The target was mitochondrial iron sulfur cluster assembly protein 2.

Target sequence: MFARLANPAHFKPLTGSHITRAAKRLYHPKVIDHYTNPRNVGSMDKSLANVGTGIVGAPACGDVIKLQIQVNDKSGIIENVKFKTFGCGSAIASSSYMTELVRGMSLDEAVKIKNTEIAKELSLPPVKLHCSMLAEDAIKAAIKDYKTKRNPSVLH

Starting binder sequence: DEEDEEEEEEFADRLMRRMARLVRRMLRQRSKSMARVYRRGIRRYERGMKKIKDDDLKKMMKILLKMAEERLKELLQ

Co-folded model of the target and the binder:
Amino acid sequence: MFARLANPAHFKPLTGSHITRAAKRLYHPKVIDHYTNPRNVGSMDKSLANVGTGIVGAPACGDVIKLQIQVNDKSGIIENVKFKTFGCGSAIASSSYMTELVRGMSLDEAVKIKNTEIAKELSLPPVKLHCSMLAEDAIKAAIKDYKTKRNPSVLH
Amino acid sequence: DEEDEEEEEEFADRLMRRMARLVRRMLRQRSKSMARVYRRGIRRYERGMKKIKDDDLKKMMKILLKMAEERLKELLQ
């Protein structure tokens, strides 16, 4: 339920759900859309063998994301995606867009996604390119975690 | 339970947002005179992080902590 909002100055969301008038002038409408209406926000049970979890940070801005993918073990297709982040609007938007992009992709396709593709689609200014890097790093880390869980050849 | 997890996430969110602002400040403003302020911010964050039970939240907080410590170390060189 989308509750009636209190004064924005007192609101402390887990993700960014409000946007200033200034931010609207600075960002492409797709960024504003993904920031104000982020897709696939949430978590999965990381103990499930078919769930891969990536937790990564962006040193240039202090943003951190958790990304989780649920994979069909037989086909290698990403069937579900969830993320949480405590970052800036561009990081939220990049992550939200990336979750929509990779859902339905094979792991082989998803691991090849480049930050430049995300940045181009969202028209990110040069100073915000690190936000698309975070999204790329997150999907790669989640895939690595999934593959490690499925093929624990050295665990004792 | 789900209610305790939401409180923990909100607490972690507040700490991480504050620390992220500190990291960005260290990157923009390279004033050694602020080092004591930055150290206090890091210690407060560490104390809060010890209260976090969720492994993923704690890992996220540790990543941000390492960023902050690295920025402070670079500032003081």

All structures and binding outcomes described here came from computation, not measurement.

The first mutant carried the binder mutations p.Glu10Asp, p.Arg24Glu and p.Met60Leu. In helix 1, Glu10 had no stable contact and Arg24 hydrogen-bonded to the backbone of target Cys61; in helix 3, Met60 lay against target Ile55, Val64, Ile65, Lys66 and Phe86. The mutant was predicted to bind far more weakly. It could not be placed reliably, perhaps because branched leucine fitted poorly or glutamate could not donate arginine's hydrogen bond.

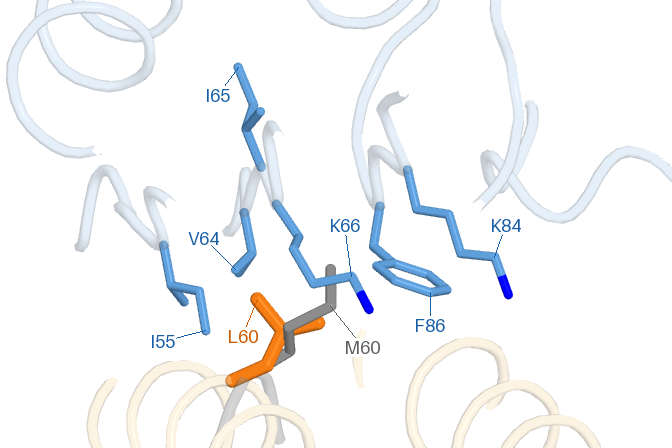
Binder p.Met60Leu near target Ile55, Val64 and Phe86, with the old side chain gray, the new one orange and target residues blue. In every panel, a dashed line is a polar contact in that particular model; only those that persist from model to model count as bonds in the text.

Next, p.Glu10Arg, p.Arg24His and p.Lys59Ala altered the free Glu10, the arginine bonded to target Cys61 and a helix 3 lysine resting on target Ile55. The combination ranked worse. His24 found no partner, Ala59 and Arg10 only grazed target Ile55 and His10 respectively, and binder Asp55 lost its salt bridge to target Lys46. The shorter side chains probably fell short of the surface.

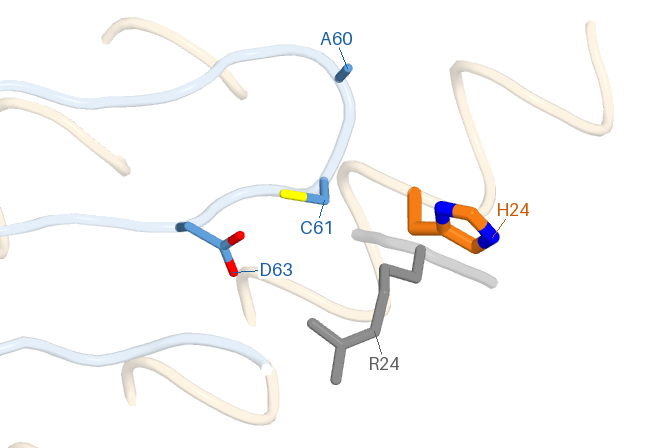
Binder p.Arg24His near target Ala60, Cys61 and Asp63.

The mutations p.Glu7Ala, p.Asp13Asn and p.Met67Phe replaced a noncontacting glutamate, an aspartate against target Phe86 and a helix 3 methionine spanning target Gly57, Ala58, Pro59 and Gly62. They were predicted to be beneficial and were carried forward. The binder shifted, setting Phe67 on target Pro59 and Ala60 and bringing Ile63 and Leu64 onto that proline, although Arg24 lost its hydrogen bond. Ala7 remained free and Asn13 made only glancing contact. Aromatic rings pair well with proline, but no mutation was tested alone.

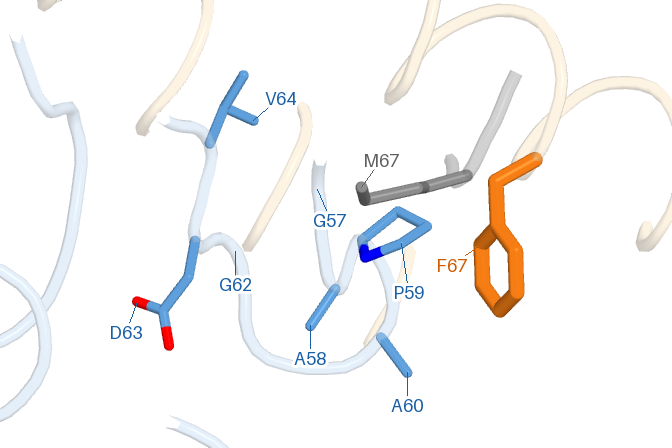
Binder p.Met67Phe near target Gly57, Pro59, Ala60 and Gly62.

With p.Asn13Met, p.Asp55Gln and p.Asp56Trp, the changes fell on Asn13, which brushed target Asn7 and Phe86, and on neighbouring helix 3 aspartates. Asp55 paired with target Lys46, and Asp56 with target Lys46 and Lys66. A much weaker binder was expected. No dependable complex emerged, plausibly because these lysines lost their counter-charges.

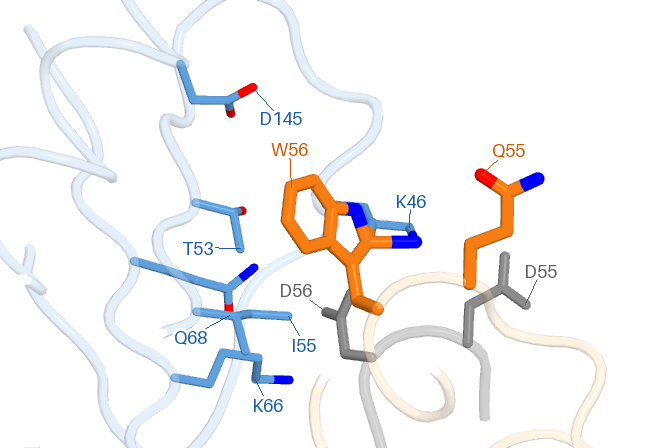
Binder p.Asp56Trp and p.Asp55Gln near target Lys46, Ile55 and Lys66.

Another mutant combined p.Glu9Gln, p.Leu57Val and p.Ile63Val. Glu9 had formed a salt bridge with target Lys84, Leu57 had no partner, and Ile63 covered target Ile55, Val56, Gly57 and Pro59. It was predicted to bind worse than the best design so far. Gln9 moved to target Phe86, Val57 stayed free and Val63 reached only target Val64, suggesting costs from lost charge pairing or reduced nonpolar cover.

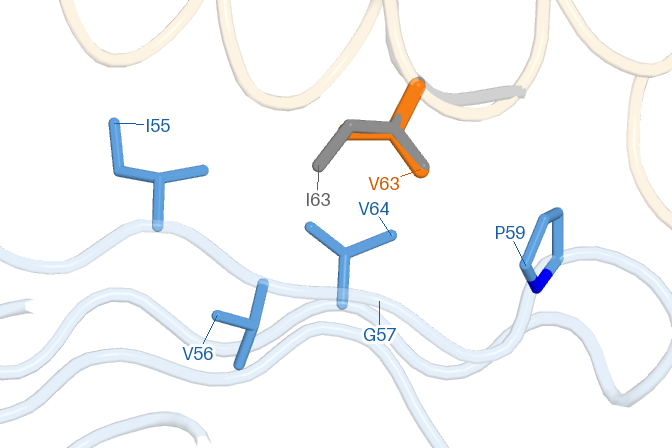
Binder p.Ile63Val near target Ile55, Val56, Pro59 and Val64.

Within helix 3, p.Asp55Thr, p.Leu57Thr and p.Leu64Ile replaced the aspartate paired with target Lys46, the free Leu57 and a leucine on target Pro59 and Val64. The set was predicted to be deleterious. In a shifted complex, Thr55 hydrogen-bonded to target Lys46, Thr57 remained free and Ile64 kept only target Val64. All the new residues were beta-branched, which may have strained the helix.

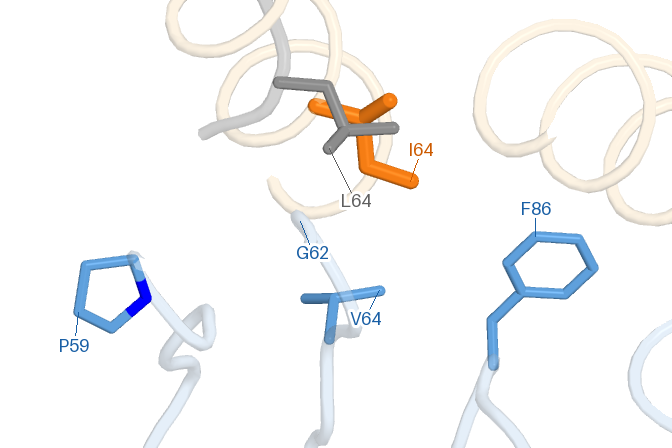
Binder p.Leu64Ile near target Pro59, Gly62 and Val64.

The mutations p.Glu10Trp, p.Leu57Val and p.Ile63Asn involved a glutamate skimming target Arg4, the free Leu57 and the isoleucine covering target Ile55 through Gly57 and Pro59. This mutant ranked far worse. None of the new residues held a contact, the binder moved, and Asp55 lost its salt bridge. Polar asparagine was probably ill suited to this nonpolar patch.

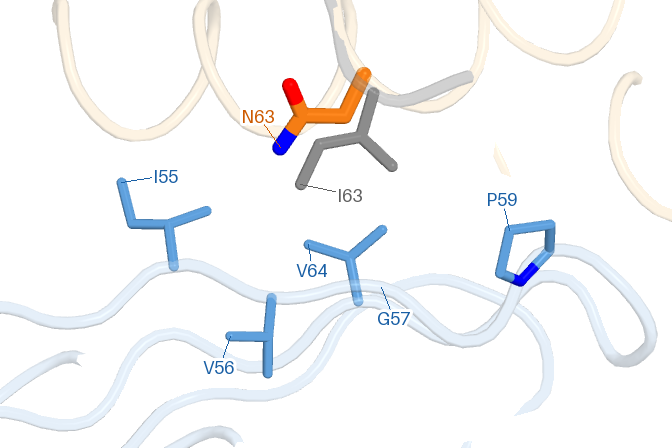
Binder p.Ile63Asn near target Ile55, Val56, Gly57 and Pro59.

In the mutant bearing p.Glu6Gln, p.Asp55Gln and p.Phe67Leu, the original Glu6 had no partner, Asp55 paired with target Lys46, and Phe67 lay on target Pro59 and Ala60. Predicted binding was weaker. Neither glutamine engaged the target, Leu67 kept only the proline, and a shift drew Ile63 off target Gly57 and Pro59. Either the lost charge or the altered packing could have been responsible.

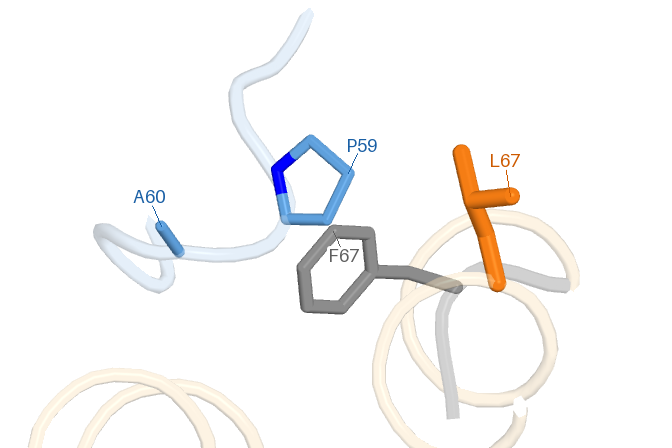
Binder p.Phe67Leu near target Pro59 and Ala60.

Then came p.Leu27Ile, p.Asp56Pro and p.Leu64Lys. Leu27, in helix 1, had touched target Ala60, Asp56 bridged target Lys46 and Lys66, and Leu64 rested on target Pro59 and Val64. The mutant was predicted to be strongly deleterious. Its placement was uncertain; proline removed a charge and could distort the helix, while lysine brought charge to a nonpolar site.

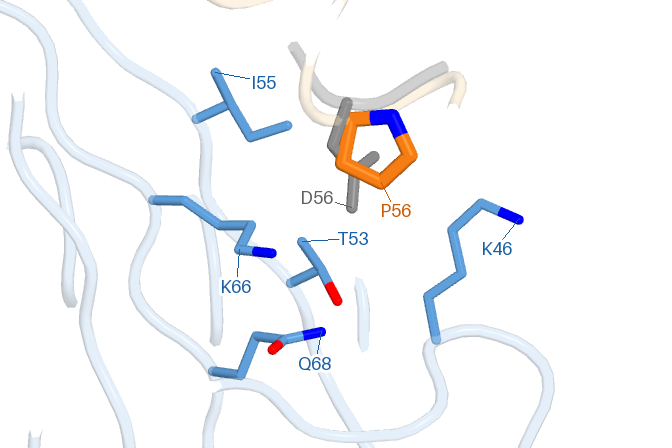
Binder p.Asp56Pro near target Lys46, Ile55 and Lys66.

The set p.Glu6Asp, p.Glu10Tyr and p.Asp56Arg changed the free Glu6, the glutamate grazing target Arg4 and the aspartate between target Lys46 and Lys66. It was expected to be a far weaker binder. Again no reliable complex formed. Arginine would repel the lysines, and the similar results with tryptophan and proline suggested a need for negative charge here.

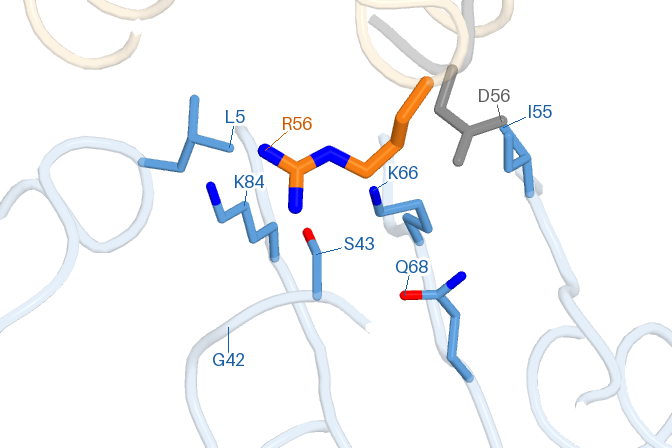
Binder p.Asp56Arg, overlaid on the earlier design's position, near target Ile55, Lys66 and Gln68.

A further mutant joined p.Arg24His, p.Leu57Asn and p.Lys59Arg. Arg24 now only brushed target Ala60, Leu57 was free, and Lys59 lay on target Ile55, close to the like-charged target Lys46. It was predicted to bind more tightly and became the best design so far. In a shifted complex, His24 hydrogen-bonded to target Asp63 and the Cys61 backbone and touched target Cys88. Asn57 and Asn13 hydrogen-bonded to target Lys84, Arg59 stayed on target Ile55, and Asp55 lost its salt bridge. The new polar contacts may have helped, but since His24 had earlier found no partner, its role apparently depended on the surrounding sequence.

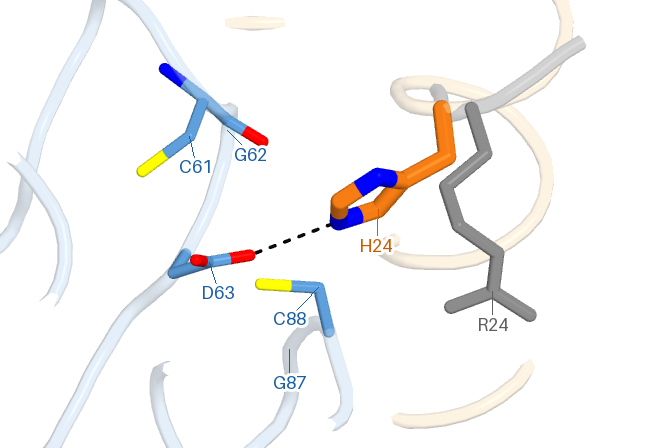
Binder p.Arg24His near target Cys61, Asp63 and Cys88, with the old binder overlaid on the new position.

On this background, p.Glu10Arg, p.Ala20Val and p.Glu69Gln replaced noncontacting glutamates and a helix 1 alanine against target Phe86. The effect was predicted to be neutral. Val20 kept the same partner, apparently with room for its extra bulk, while Arg10 and Gln69 stayed free.

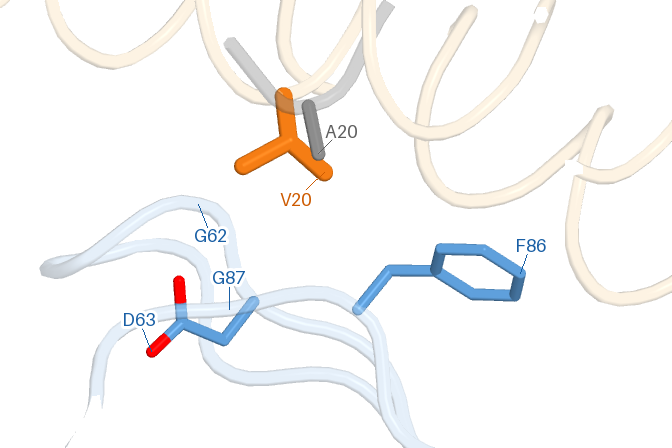
Binder p.Ala20Val near target Asp63, Phe86 and Gly87.

The mutations p.Arg21His, p.Met60Phe and p.Leu64Ile altered a free arginine, the leucine on target Val64 and the methionine spanning target Ile55, Val64 through Lys66, Lys84 and Phe86. Much worse binding was predicted. His21 stayed free, Phe60 exchanged target Ile55 for Thr85, and Ile64 moved to target Phe86, which lost contact with binder Asn13, Met16 and Arg17. The rigid ring may have fitted less well than flexible methionine, displacing helix 1.

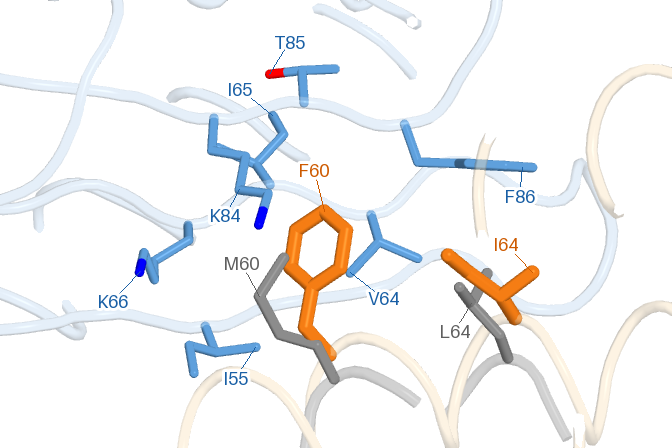
Binder p.Met60Phe and p.Leu64Ile near target Ile55, Val64, Thr85 and Phe86.

None of the residues replaced by p.Glu6Ala, p.Glu10Arg and p.Lys50Ala, the last in helix 2, had a stable target contact. The mutant ranked about level with the best design so far. The replacements also stayed unengaged, which probably explained their lack of effect.

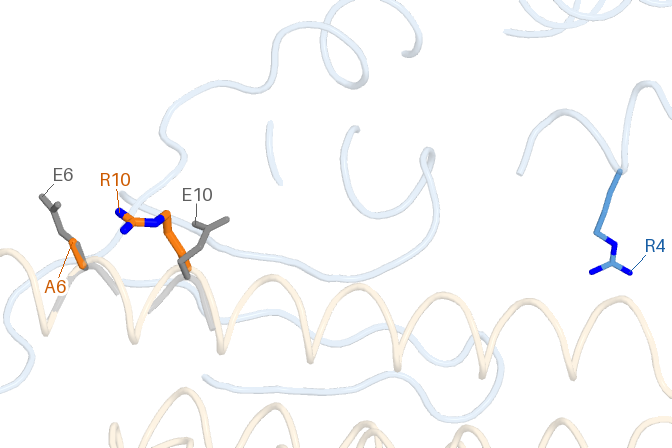
Binder p.Glu10Arg and p.Glu6Ala with target Arg4.

Next were p.Met16Thr, p.Asp55Trp and p.Phe67Thr. Met16 had lain on target Phe86, Asp55 now only grazed target Lys46, and Phe67 covered target Gly57 through Pro59 and Gly62. Predicted binding was essentially unchanged. Thr16 kept its partner, Trp55 brushed target Lys46 and Ile55, and Thr67 retained only target Pro59. His24 lost its backbone hydrogen bond, but new packing by binder Val23 and Ile63 may have compensated. Evidently neither the Asp55 charge nor the Phe67 ring was essential here.

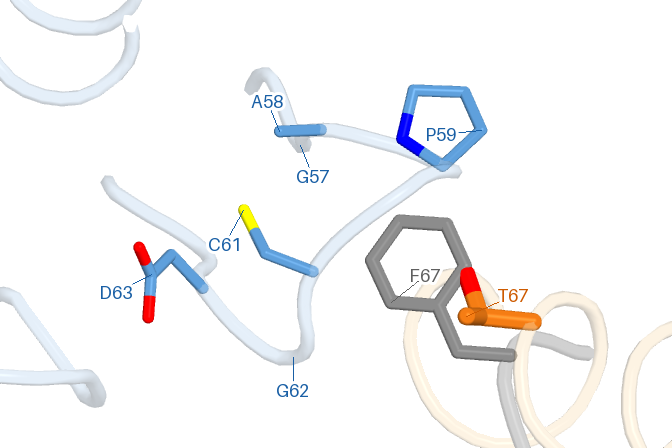
Binder p.Phe67Thr near target Gly57, Ala58, Pro59 and Gly62.

In helix 1, p.Glu10Asp, p.Asn13Tyr and p.Arg17Trp replaced the free Glu10 and residues lying on target Phe86, of which Asn13 also hydrogen-bonded to target Lys84. A weaker binder was expected. Asp10 stayed free, while Tyr13 bonded to the backbone of target Ala9 and His10, and Trp17 touched target His10 and Phe86. These gains probably did not offset the loss of target Lys84 as a partner for binder positions 13, 57 and 60.

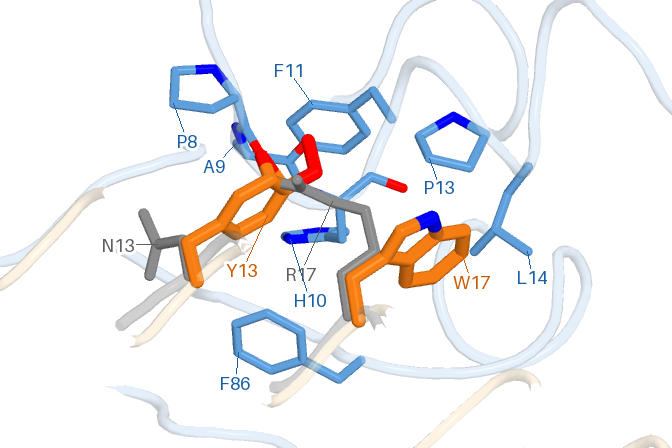
Binder p.Arg17Trp and p.Asn13Tyr near target Ala9, His10 and Phe86.

The mutations p.Met16Phe, p.Arg21Pro and p.Leu64Ala affected the methionine on target Phe86, the free Arg21 and the leucine on target Val64. Together they ranked worse. Phe16 and Ala64 touched target Phe86, but binder Asn13, Arg17 and Met60 left it. Pro21 made no contact, yet may have bent helix 1, and alanine offered less nonpolar bulk.

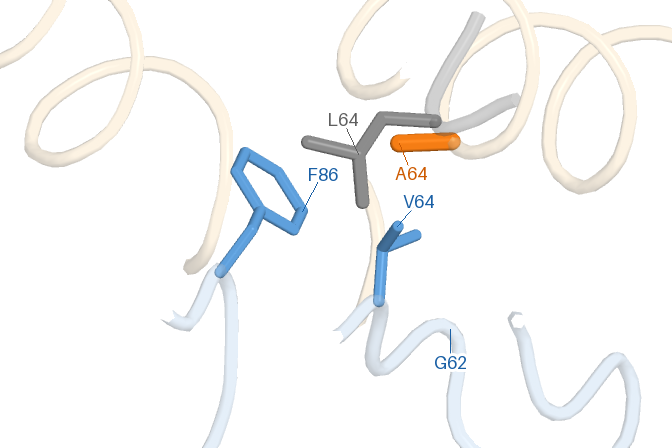
Binder p.Leu64Ala near target Gly62, Val64 and Phe86.

With p.Glu10Gln, p.Arg17Phe and p.Phe67Tyr, the changes involved the free Glu10, the arginine on target Phe86 and the ring over target Gly57 through Pro59 and Gly62. The mutant was predicted to bind about equally well. Gln10 stayed free, Phe17 added target Pro8 and Phe11, and Tyr67 added a hydrogen bond to the target Ala58 backbone. The contacts did not explain the absence of a gain.

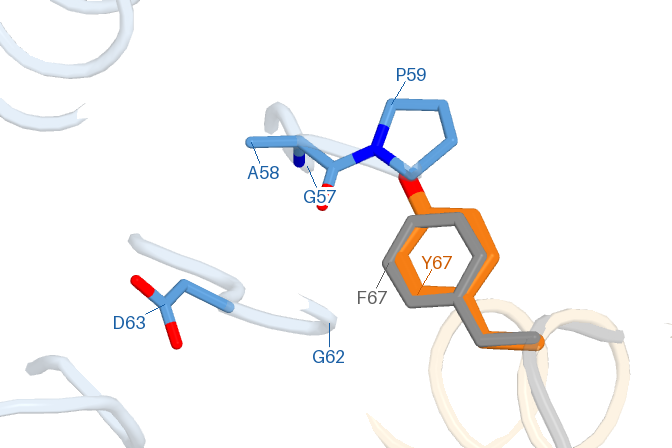
Binder p.Phe67Tyr near target Gly57, Ala58, Pro59 and Gly62.

The combination p.Glu10Leu, p.Arg17Ile and p.Arg21Tyr replaced the noncontacting Glu10 and Arg21, along with the arginine on target Phe86. It was predicted to be neutral. Only Ile17 among them engaged the target, again at Phe86, suggesting that this contact needed a carbon surface more than a charge.

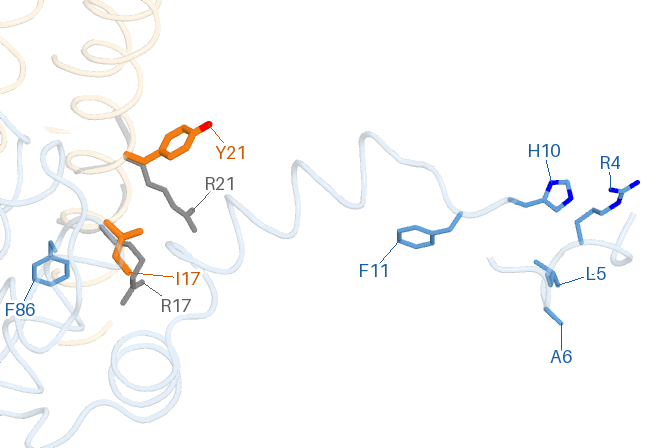
Binder p.Arg17Ile and p.Arg21Tyr near target His10, Phe11 and Phe86.

The best design overall carried p.Glu7Ala, p.Asp13Asn, p.Arg24His, p.Leu57Asn, p.Lys59Arg and p.Met67Phe. It ranked far better than the starting binder, with a confidently predicted interface.

Final binder sequence: DEEDEEAEEEFANRLMRRMARLVHRMLRQRSKSMARVYRRGIRRYERGMKKIKDDDNKRMMKILLKFAEERLKELLQ

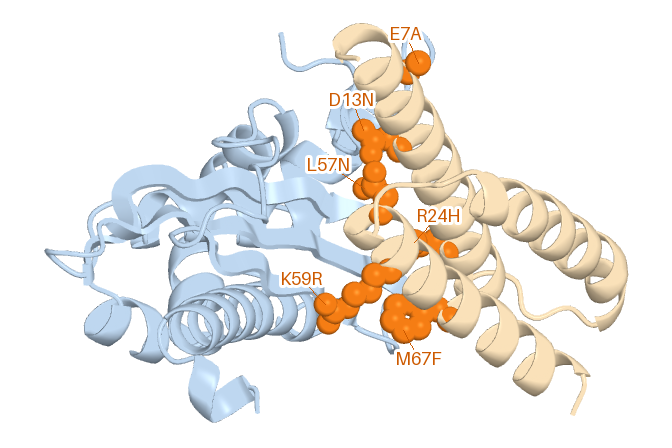
The final complex, with the target pale blue, the binder pale orange and side chains that differ from the start as orange spheres.

Although mutations were always tested in groups, the predictions favored a nonpolar centre on binder helix 3: flexible Met60 across target Ile55, Val64 and Phe86, with Ile63 and Leu64 against target Val64. Around it, they favored negative Asp56 between target Lys46 and Lys66, and Glu9, Asn13 and Asn57 as polar partners for target Lys84. In the best model, binder His24 and Arg71 hydrogen-bonded to the backbone of target Cys61 and Pro59 respectively, and Arg59 lay on target Ile55. Binder position 67 accepted phenylalanine, tyrosine or threonine over target Pro59, while positions 16, 17 and 20 tolerated some variety against target Phe86.

The predictions argued against removing the charge at binder position 56, placing leucine or phenylalanine at 60, shrinking or adding polarity at 63 and 64, and putting proline within the helices. Extra contacts with the target's N-terminal segment brought no predicted gain, least of all when the hydrogen bonds to target Lys84 were given up.